# Refining a nanobody against a bacterial glutathione peroxidase

The starting design is a 123-residue nanobody with no reliably predicted resting place on its target, a bacterial glutathione peroxidase. Every structure and binding outcome here is computed, not measured.

Target: MPLPDLTLQRLDGTPYPLTQLAGKVVLVVNVASRCGFTPQYEGLETLYRELGPKGLVILGFPCNQFGQQEPGDADEIARFCSLDYPVTFPIMAKCDVNGEHAHPFYQWLKQQKPGFLGLENVKWNFTKFLIDRDGNVVERFAPQAKPESLAEQIREML

Starting nanobody: EVQLVESGGRLVRTGGSLRLSCAASGFTFSIYEMGWFRQAPGKEREVVAAIDVSGGSTTHASFVKGRFTISRDNAKNTVYLQMNSLKPEDTAVYYCAATSRDSDTNSPSGAYWGQGTQVTVSS

Predicted starting complex, target first:
Amino acid sequence: MPLPDLTLQRLDGTPYPLTQLAGKVVLVVNVASRCGFTPQYEGLETLYRELGPKGLVILGFPCNQFGQQEPGDADEIARFCSLDYPVTFPIMAKCDVNGEHAHPFYQWLKQQKPGFLGLENVKWNFTKFLIDRDGNVVERFAPQAKPESLAEQIREML
Amino acid sequence: EVQLVESGGRLVRTGGSLRLSCAASGFTFSIYEMGWFRQAPGKEREVVAAIDVSGGSTTHASFVKGRFTISRDNAKNTVYLQMNSLKPEDTAVYYCAATSRDSDTNSPSGAYWGQGTQVTVSS
């Protein structure tokens, strides 16, 4: 299934058209700076540095919907992602992933890969969606799935 | 110790109604998604309905569309299944399941399960 015709907004406000993802393996993660899983930023960056040159894109979406664990504005989030957990993969503008105002990209992701019970809503911070080079959402991972544990599956898709 | 205890299953006539309850203990109920599954003899267990942590989003299987309603009461740590317009093909053991925000996968192995309650629908 092709990716939707959307343009994302980066954390700094600049556009990120989904057409830039054509032919890439994409890992989409809703993130937070005050979560027990926040150390996963380090594993995500390691994965991106190793596999990014081979066609992996990681997209981080800051989200405050789970435990209010991403309360900061764009400047605070940018400082966190450069100082506390320095990452080089793209970070998008903070958004909702559930509810009436959920970002359209997350509405599409959830519809493509619902949870075990058939419920679409994202359940917590650091939920991951994996998209193959053809734009198919092939898997949805719970927060406990560490970035390093995904490496083999991603390599097989590259 | 985590426990899910289903109740309310019994014999009812075709067209009848029944309400199942699932009482939960041993975990923080308000952060768990809840579901009802059923299993008829010789068949695989299948999802009937599911409800998110707040009760604001639900799903149901197409074979129960418009007849069954899932609900939850977080103050009582209980999930319900209201079953209306029952048919003989609804005869099964009905199971309650719980998945947390931290354990949700696309797999039943990450869920807590009850022991089931028998629903029998006579013609």
């Amino acid at each position: 299934m092709p990716l939707p015709d959307l343009t994302l907004q980066r954390l700094d406000g600049t556009p990120y058209p989904l057409t830039q993802l054509a032919g890439k393996v994409v890992l989409v993660v809703n993130v937070a700076s005050r979560c027990g899983f926040t150390p996963q930023y380090e594993g995500l960056e390691t994965l991106y540095r190793e596999l990014g040159p081979k066609g992996l894109v990681i997209l981080g979406f800051p989200c405050n919907q789970f435990g209010q664990q991403e309360p900061g504005d764009a400047d605070e989030i940018a400082r966190f992602c450069s100082l506390d957990y320095p990452v080089t993969f793209p970070i998008m503008a903070k958004c909702d992933v559930n509810g009436e105002h959920a970002h359209p990209f997350y509405q599409w992701l959830k519809q493509q890969k619902p949870g075990f019970l058939g419920l679409e809503n994202v359940k917590w911070n650091f939920t991951k969606f994996l998209i193959d080079r053809d734009g198919n959402v092939v898997e949805r991972f719970a927060p406990q799935a560490k970035p390093e544990s995904l490496a083999e599956q991603i390599r097989e898709m590259l | 110790e985590v426990q899910l205890v289903e109740s309310g299953g019994r014999l009812v006539r075709t067209g009848g109604s029944l309400r199942l309850s699932c009482a939960a203990s041993g975990f923080t109920f308000s952060i768990y998604e809840m579901g009802w599954f059923r299993q008829a003899p010789g068949k695989e267990r299948e999802v009937v309905a599911a409800i998110d942590v707040s009760g604001g989003s639900t799903t149901h299987a197409s074979f129960v569309k418009g007849r069954f309603t899932i609900s939850r009461d977080n103050a009582k740590n209980t999930v319900y299944l209201q079953m209306n317009s029952l048919k003989p093909e609804d005869t099964a053991v009905y199971y309650c399941a719980a998945t947390s925000r931290d354990s949700d996968t696309n797999s039943p192995s990450g869920a807590y399960w009850g022991q089931g309650t028998q629903v029998t629908v006579s013609s």

Residues are numbered sequentially along each chain, not by an antibody scheme. Each variant is built on the current lead, the best design so far, and compared with it. Substitutions come in pairs, so an outcome belongs to both together.

## 1. E33L+S100Y

E33L+S100Y weakens predicted affinity for the target. In the binder, acidic Glu33 of CDR1 becomes a hydrophobic leucine, and small Ser100 of CDR3 becomes a bulky tyrosine. Neither design can be placed reliably, so contacts cannot explain the drop.

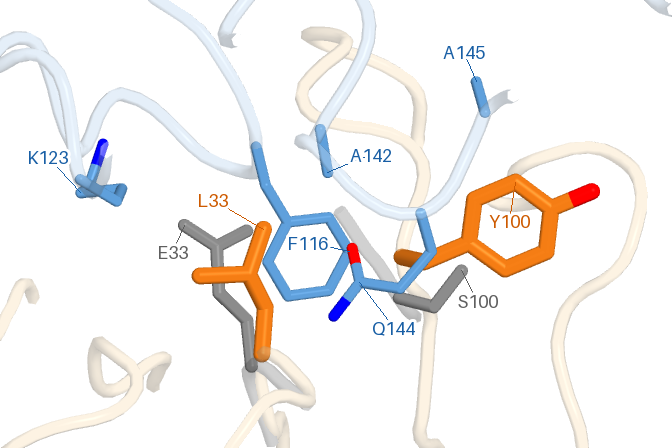
E33L+S100Y near target Phe116, Lys123 and Gln144, with the old binder overlaid on the new pose, old side chains in gray, new ones in orange and target residues in blue. The close-ups each come from a single predicted structure, whose polar contacts are dashed; the text counts only contacts that most of the models share.

## 2. I51Y+N106E

The I51Y+N106E variant shows diminished binding in the prediction. It puts an aromatic ring at position 51 in CDR2 and a negative charge at position 106 in CDR3. The pose remains uncertain, leaving no structural explanation, and the pair is dropped.

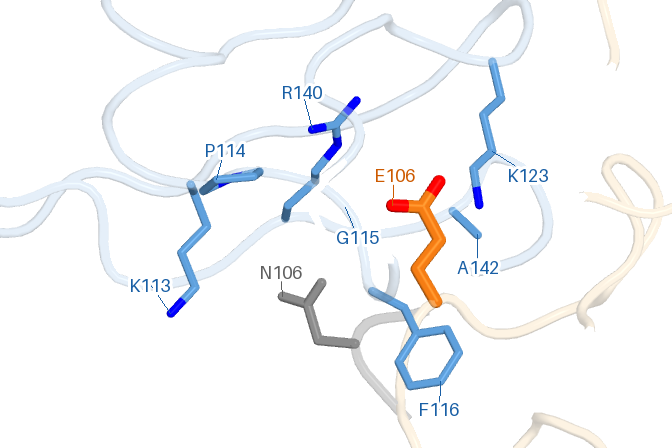
N106E with target Lys113, Phe116, Lys123 and Arg140.

## 3. R101T+S107T

With R101T+S107T in place, the target is predicted to be engaged about as well as by the current lead. CDR3 loses the long, positive side chain of Arg101 and gains a methyl group at position 107. No clear binding mode emerges, and the starting design stays.

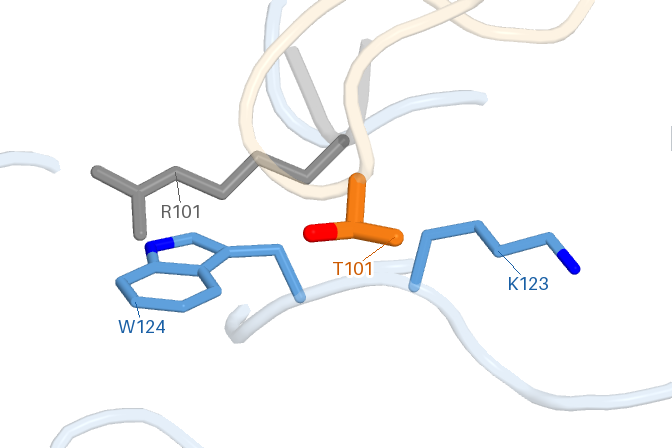
R101T beside target Lys123 and Trp124.

## 4. A50K+R101F

The A50K+R101F variant is modelled as a worse binder than the current lead. Small Ala50 in CDR2 becomes a long, charged lysine, while Arg101 in CDR3 trades its charge for a ring. Without a dependable pose, the cause stays open.

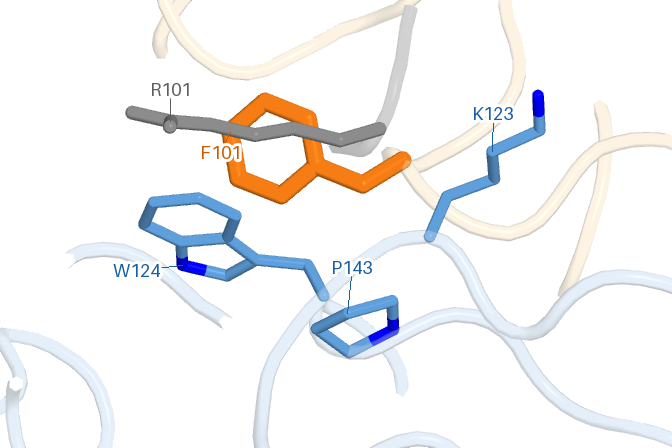
R101F with target Lys123, Trp124 and Pro143.

## 5. A50M+P108F

When it carries A50M+P108F, the binder is expected to underperform the current lead. Both substitutions add hydrophobic bulk, in CDR2 and CDR3 respectively, and the second removes proline's backbone constraint. The extra nonpolar surface still yields no well-defined interface.

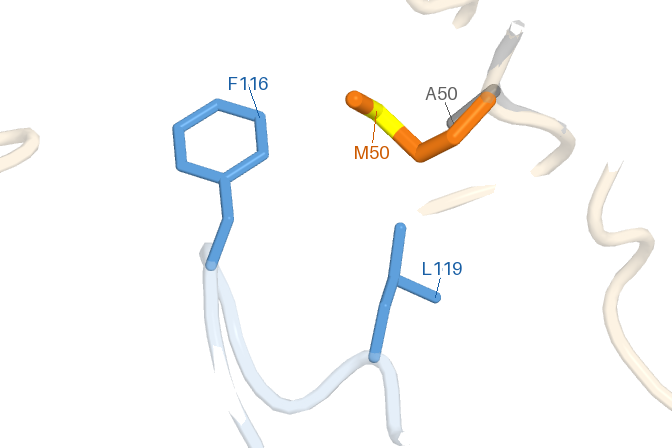
A50M near target Phe116 and Leu119, with the old binder overlaid on the new pose.

## 6. R101M+S107I

R101M+S107I lowers predicted affinity. Two polar CDR3 residues, one of them charged, become hydrophobic. Again there are no trustworthy contacts to interpret, and the starting design remains the current lead.

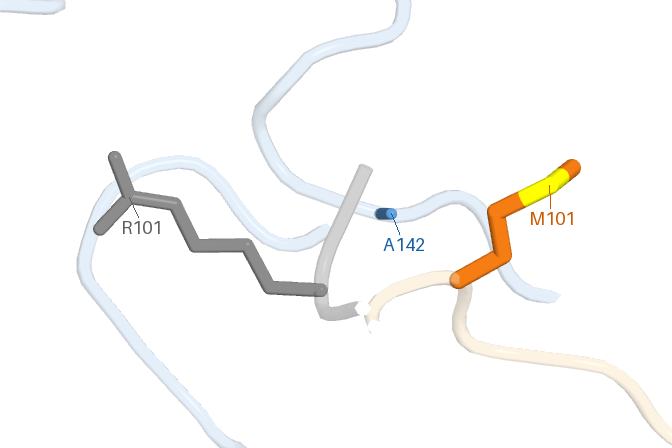
R101M near target Ala142, with the old binder overlaid on the new pose.

## 7. N106S+P108E

In the N106S+P108E variant, predicted binding is greatly enhanced. The nanobody now takes a well-defined pose. In CDR3, Ser106 rests against target Lys113 and Arg140 and makes two hydrogen bonds to the Arg140 backbone, one from its own backbone and one from its hydroxyl. Binder Glu108 lies against target Phe116.

Serine, shorter than asparagine, may let the two main chains approach closely, while losing proline may free the loop to fit. Either could contribute, and both are carried forward in the new lead.

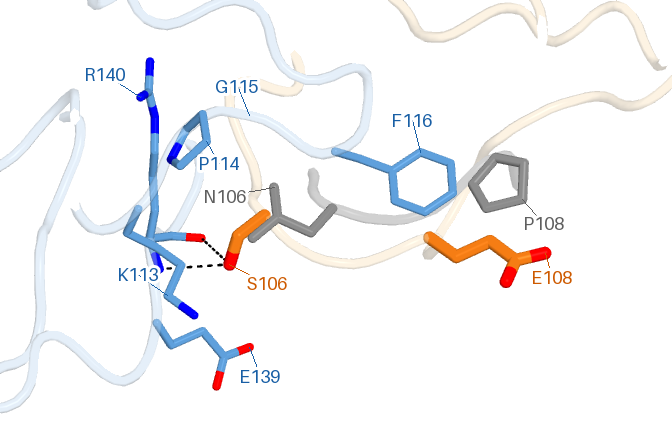
N106S+P108E with target Lys113, Phe116 and Arg140.

## 8. S57T+E108S

With S57T+E108S in place, the modelled binder engages the target less well than the current lead. Position 57 in CDR2 only grazes target Leu119, as serine or threonine. In CDR3, Ser108 still meets target Phe116, as glutamate does. The shorter side chain may cover less of the ring, but the contact partners are unchanged and do not settle the cause.

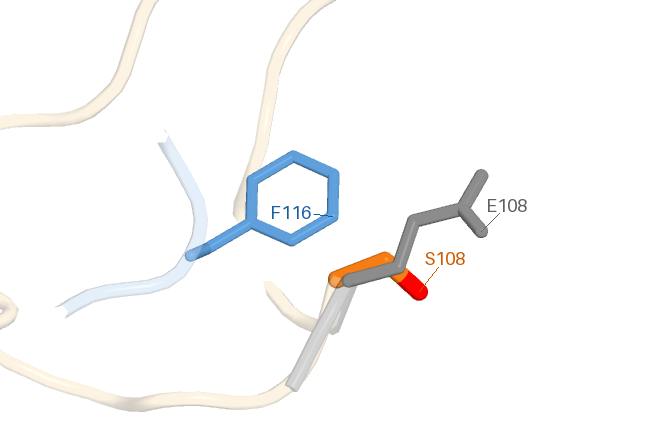
E108S beside target Phe116.

## 9. I51V+S103E

The I51V+S103E variant is predicted to be a poorer binder than the current lead. Position 51 in CDR2 keeps its marginal contact with target Leu119. In CDR3, Ser103 skims target Ala142, Pro143 and Gln144, whereas glutamate skims only Ala142 and Gln144. Another acid between binder Asp102 and Asp104 may be unfavorable, though such light contacts explain little.

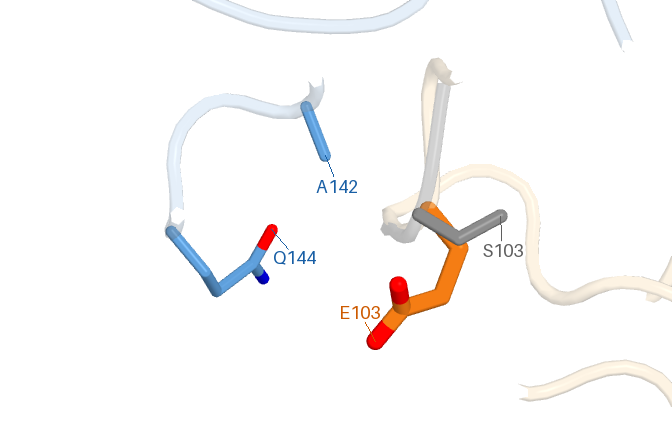
S103E with target Ala142 and Gln144.

## 10. D102L+S103N

With D102L+S103N included, the binder is expected to outbind the current lead. In CDR3, Asp102 makes a hydrogen bond through its backbone to target Gln144; Leu102 gives that up and packs against target Trp124. Binder position 103 stays peripheral, with asparagine brushing only target Ala142.

Leucine suits the broad nonpolar face of a tryptophan, so this packing is a plausible source of the gain, although it is not tested alone. The variant becomes the current lead.

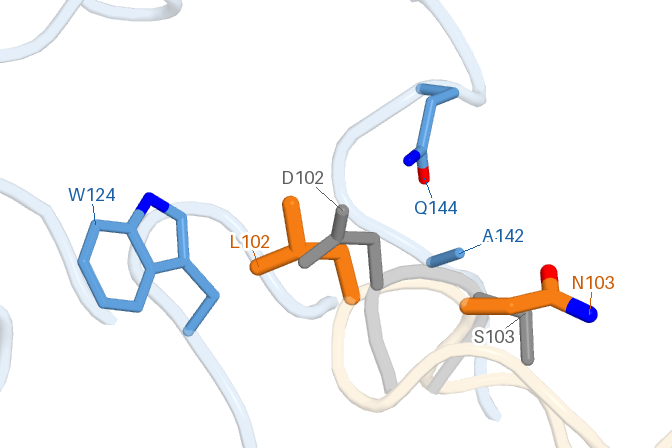
D102L+S103N with target Trp124, Ala142 and Gln144.

## 11. D52F+T59H

D52F+T59H sharply weakens predicted affinity. In the current lead's CDR2, Asp52 lightly touches target Leu119, and Thr59 fits against target Gly118 and Leu119. With phenylalanine and histidine there, the nanobody can no longer be placed reliably. One or both rings may be too large to sit beside this target loop.

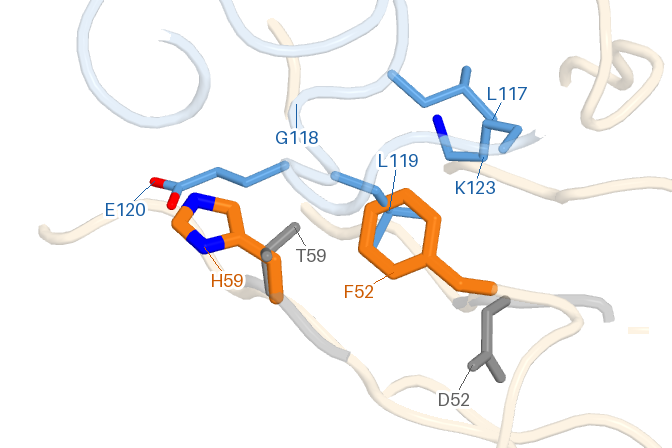
D52F+T59H near target Leu117, Gly118 and Leu119, with the variant overlaid on the earlier design's pose.

## 12. I51V+T58L

In the I51V+T58L variant, predicted binding is roughly preserved. Both CDR2 positions make only glancing contact with target Leu119 before and after, which may explain the tolerance. Elsewhere, binder Asp104 loses its salt bridge to target Lys123 with no evident net cost. The current lead is kept.

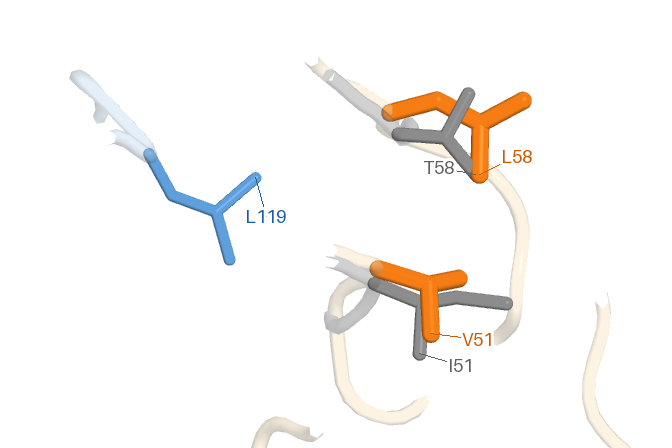
I51V+T58L beside target Leu119.

## 13. G35Y+E108W

With G35Y+E108W in place, predicted engagement of the target is far worse than for the current lead. Beforehand, Gly35 in CDR1 just reaches target Leu117, and Glu108 in CDR3 lies against target Phe116. Afterwards there is no dependable pose. Aromatic rings might seem a natural match for these hydrophobic residues, but they may crowd the interface or disturb the nanobody's own packing.

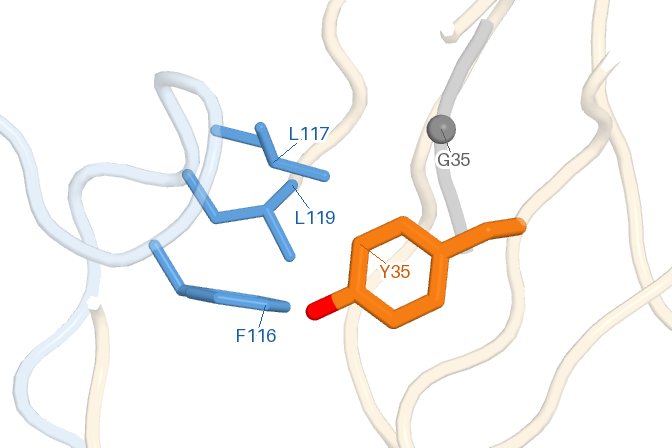
G35Y with target Phe116, Leu117 and Leu119.

## 14. E33W+D104W

The E33W+D104W variant is computed to be a much worse binder than the current lead. In the lead, Glu33 of CDR1 contacts target Leu119 and forms a salt bridge with target Lys123. Asp104 of CDR3 pairs with target Lys123 and Arg140, and hydrogen-bonds to target Thr127 and the backbones of Lys123 and Ala142.

With two tryptophans, the defined pose disappears. The likely reason is that bulky, neutral rings cannot replace carboxylates in this charged network, though the share of each substitution is unknown.

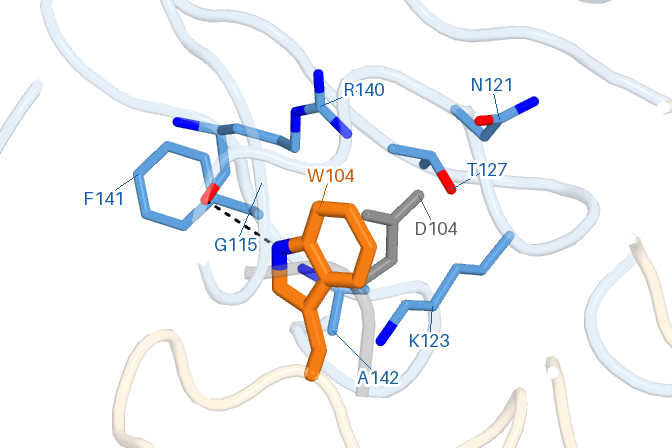
D104W with target Lys123, Thr127, Arg140 and Ala142.

## 15. S106A+A111S

As long as it includes S106A+A111S, the binder is expected to fall far short of the current lead. In CDR3, Ala106 keeps the contact with target Lys113 and the main-chain hydrogen bond to target Arg140. It loses the hydroxyl's hydrogen bond and the packing against Arg140. Binder position 111 still meets target Phe116, now with a polar serine.

In effect, a hydroxyl leaves a site where it has a partner and appears beside a hydrophobic ring. Both changes could be costly.

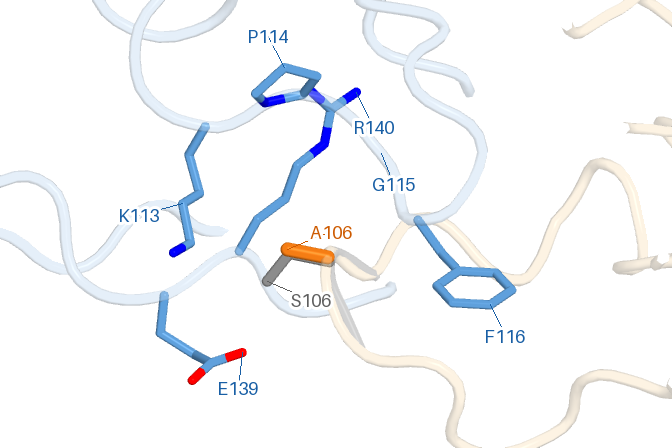
S106A with target Lys113, Phe116 and Arg140.

## 16. S57T+R101Y

S57T+R101Y improves predicted affinity. Before and after, position 57 in CDR2 only grazes target Leu119, and position 101 in CDR3 only grazes target Lys123. Binder Asp104 also loses its salt bridge to that lysine, so the contacts do not explain the gain.

Removing a positive charge near target Lys123 might help in this pose, although other Arg101 replacements, paired differently on the starting design, bring no improvement. Both substitutions are kept.

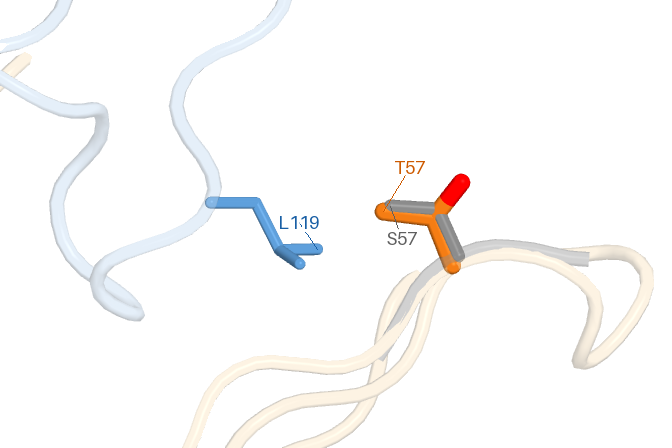
S57T beside target Leu119.

## What the target wants from a binder

The best design is variant 16, which carries S57T+R101Y+D102L+S103N+N106S+P108E. It has a confidently modelled interface and is predicted to bind far better than the starting nanobody.

Final nanobody: EVQLVESGGRLVRTGGSLRLSCAASGFTFSIYEMGWFRQAPGKEREVVAAIDVSGGTTTHASFVKGRFTISRDNAKNTVYLQMNSLKPEDTAVYYCAATSYLNDTSSESGAYWGQGTQVTVSS

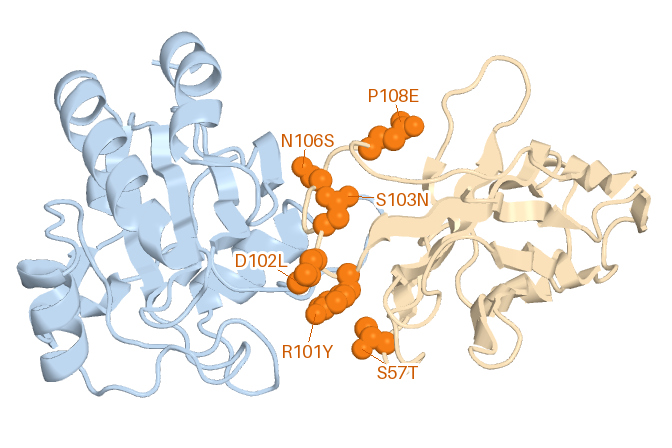
The final complex, with the target in pale blue, the binder in pale orange and side chains that differ from the start as orange spheres.

The predictions favor a CDR3 that meets the target backbone with short polar residues. Binder Asp104 bonds to target Lys123, Thr127 and Ala142 and keeps a salt bridge to Arg140, while its salt bridge to Lys123 appears dispensable. Binder Thr105 bonds to the backbones of target Phe116 and Arg140, and binder Ser106 holds the Arg140 backbone twice. From CDR1, Glu33 supplies a negative partner for target Lys123.

Around this network, the predictions favor mostly nonpolar packing. Target Phe116 is surrounded by binder Glu108, Ala111 and the framework residues Phe37 and Trp113. Target Leu117 meets binder Phe37, Ala50 and Thr99, while target Leu119 meets binder Glu33, Ala50 and Thr59. Binder Leu102 adds an aliphatic contact with target Trp124.

Although the evidence comes from paired substitutions, the predictions argue against large rings at binder positions 33, 35, 52, 59, 104 and 108, and against removing the hydroxyl at 106 while adding one at 111. They favor acids at 33 and 104, serine at 106, leucine at 102, and compact side chains at 35, 59 and 111, facing the target's hydrophobic loop.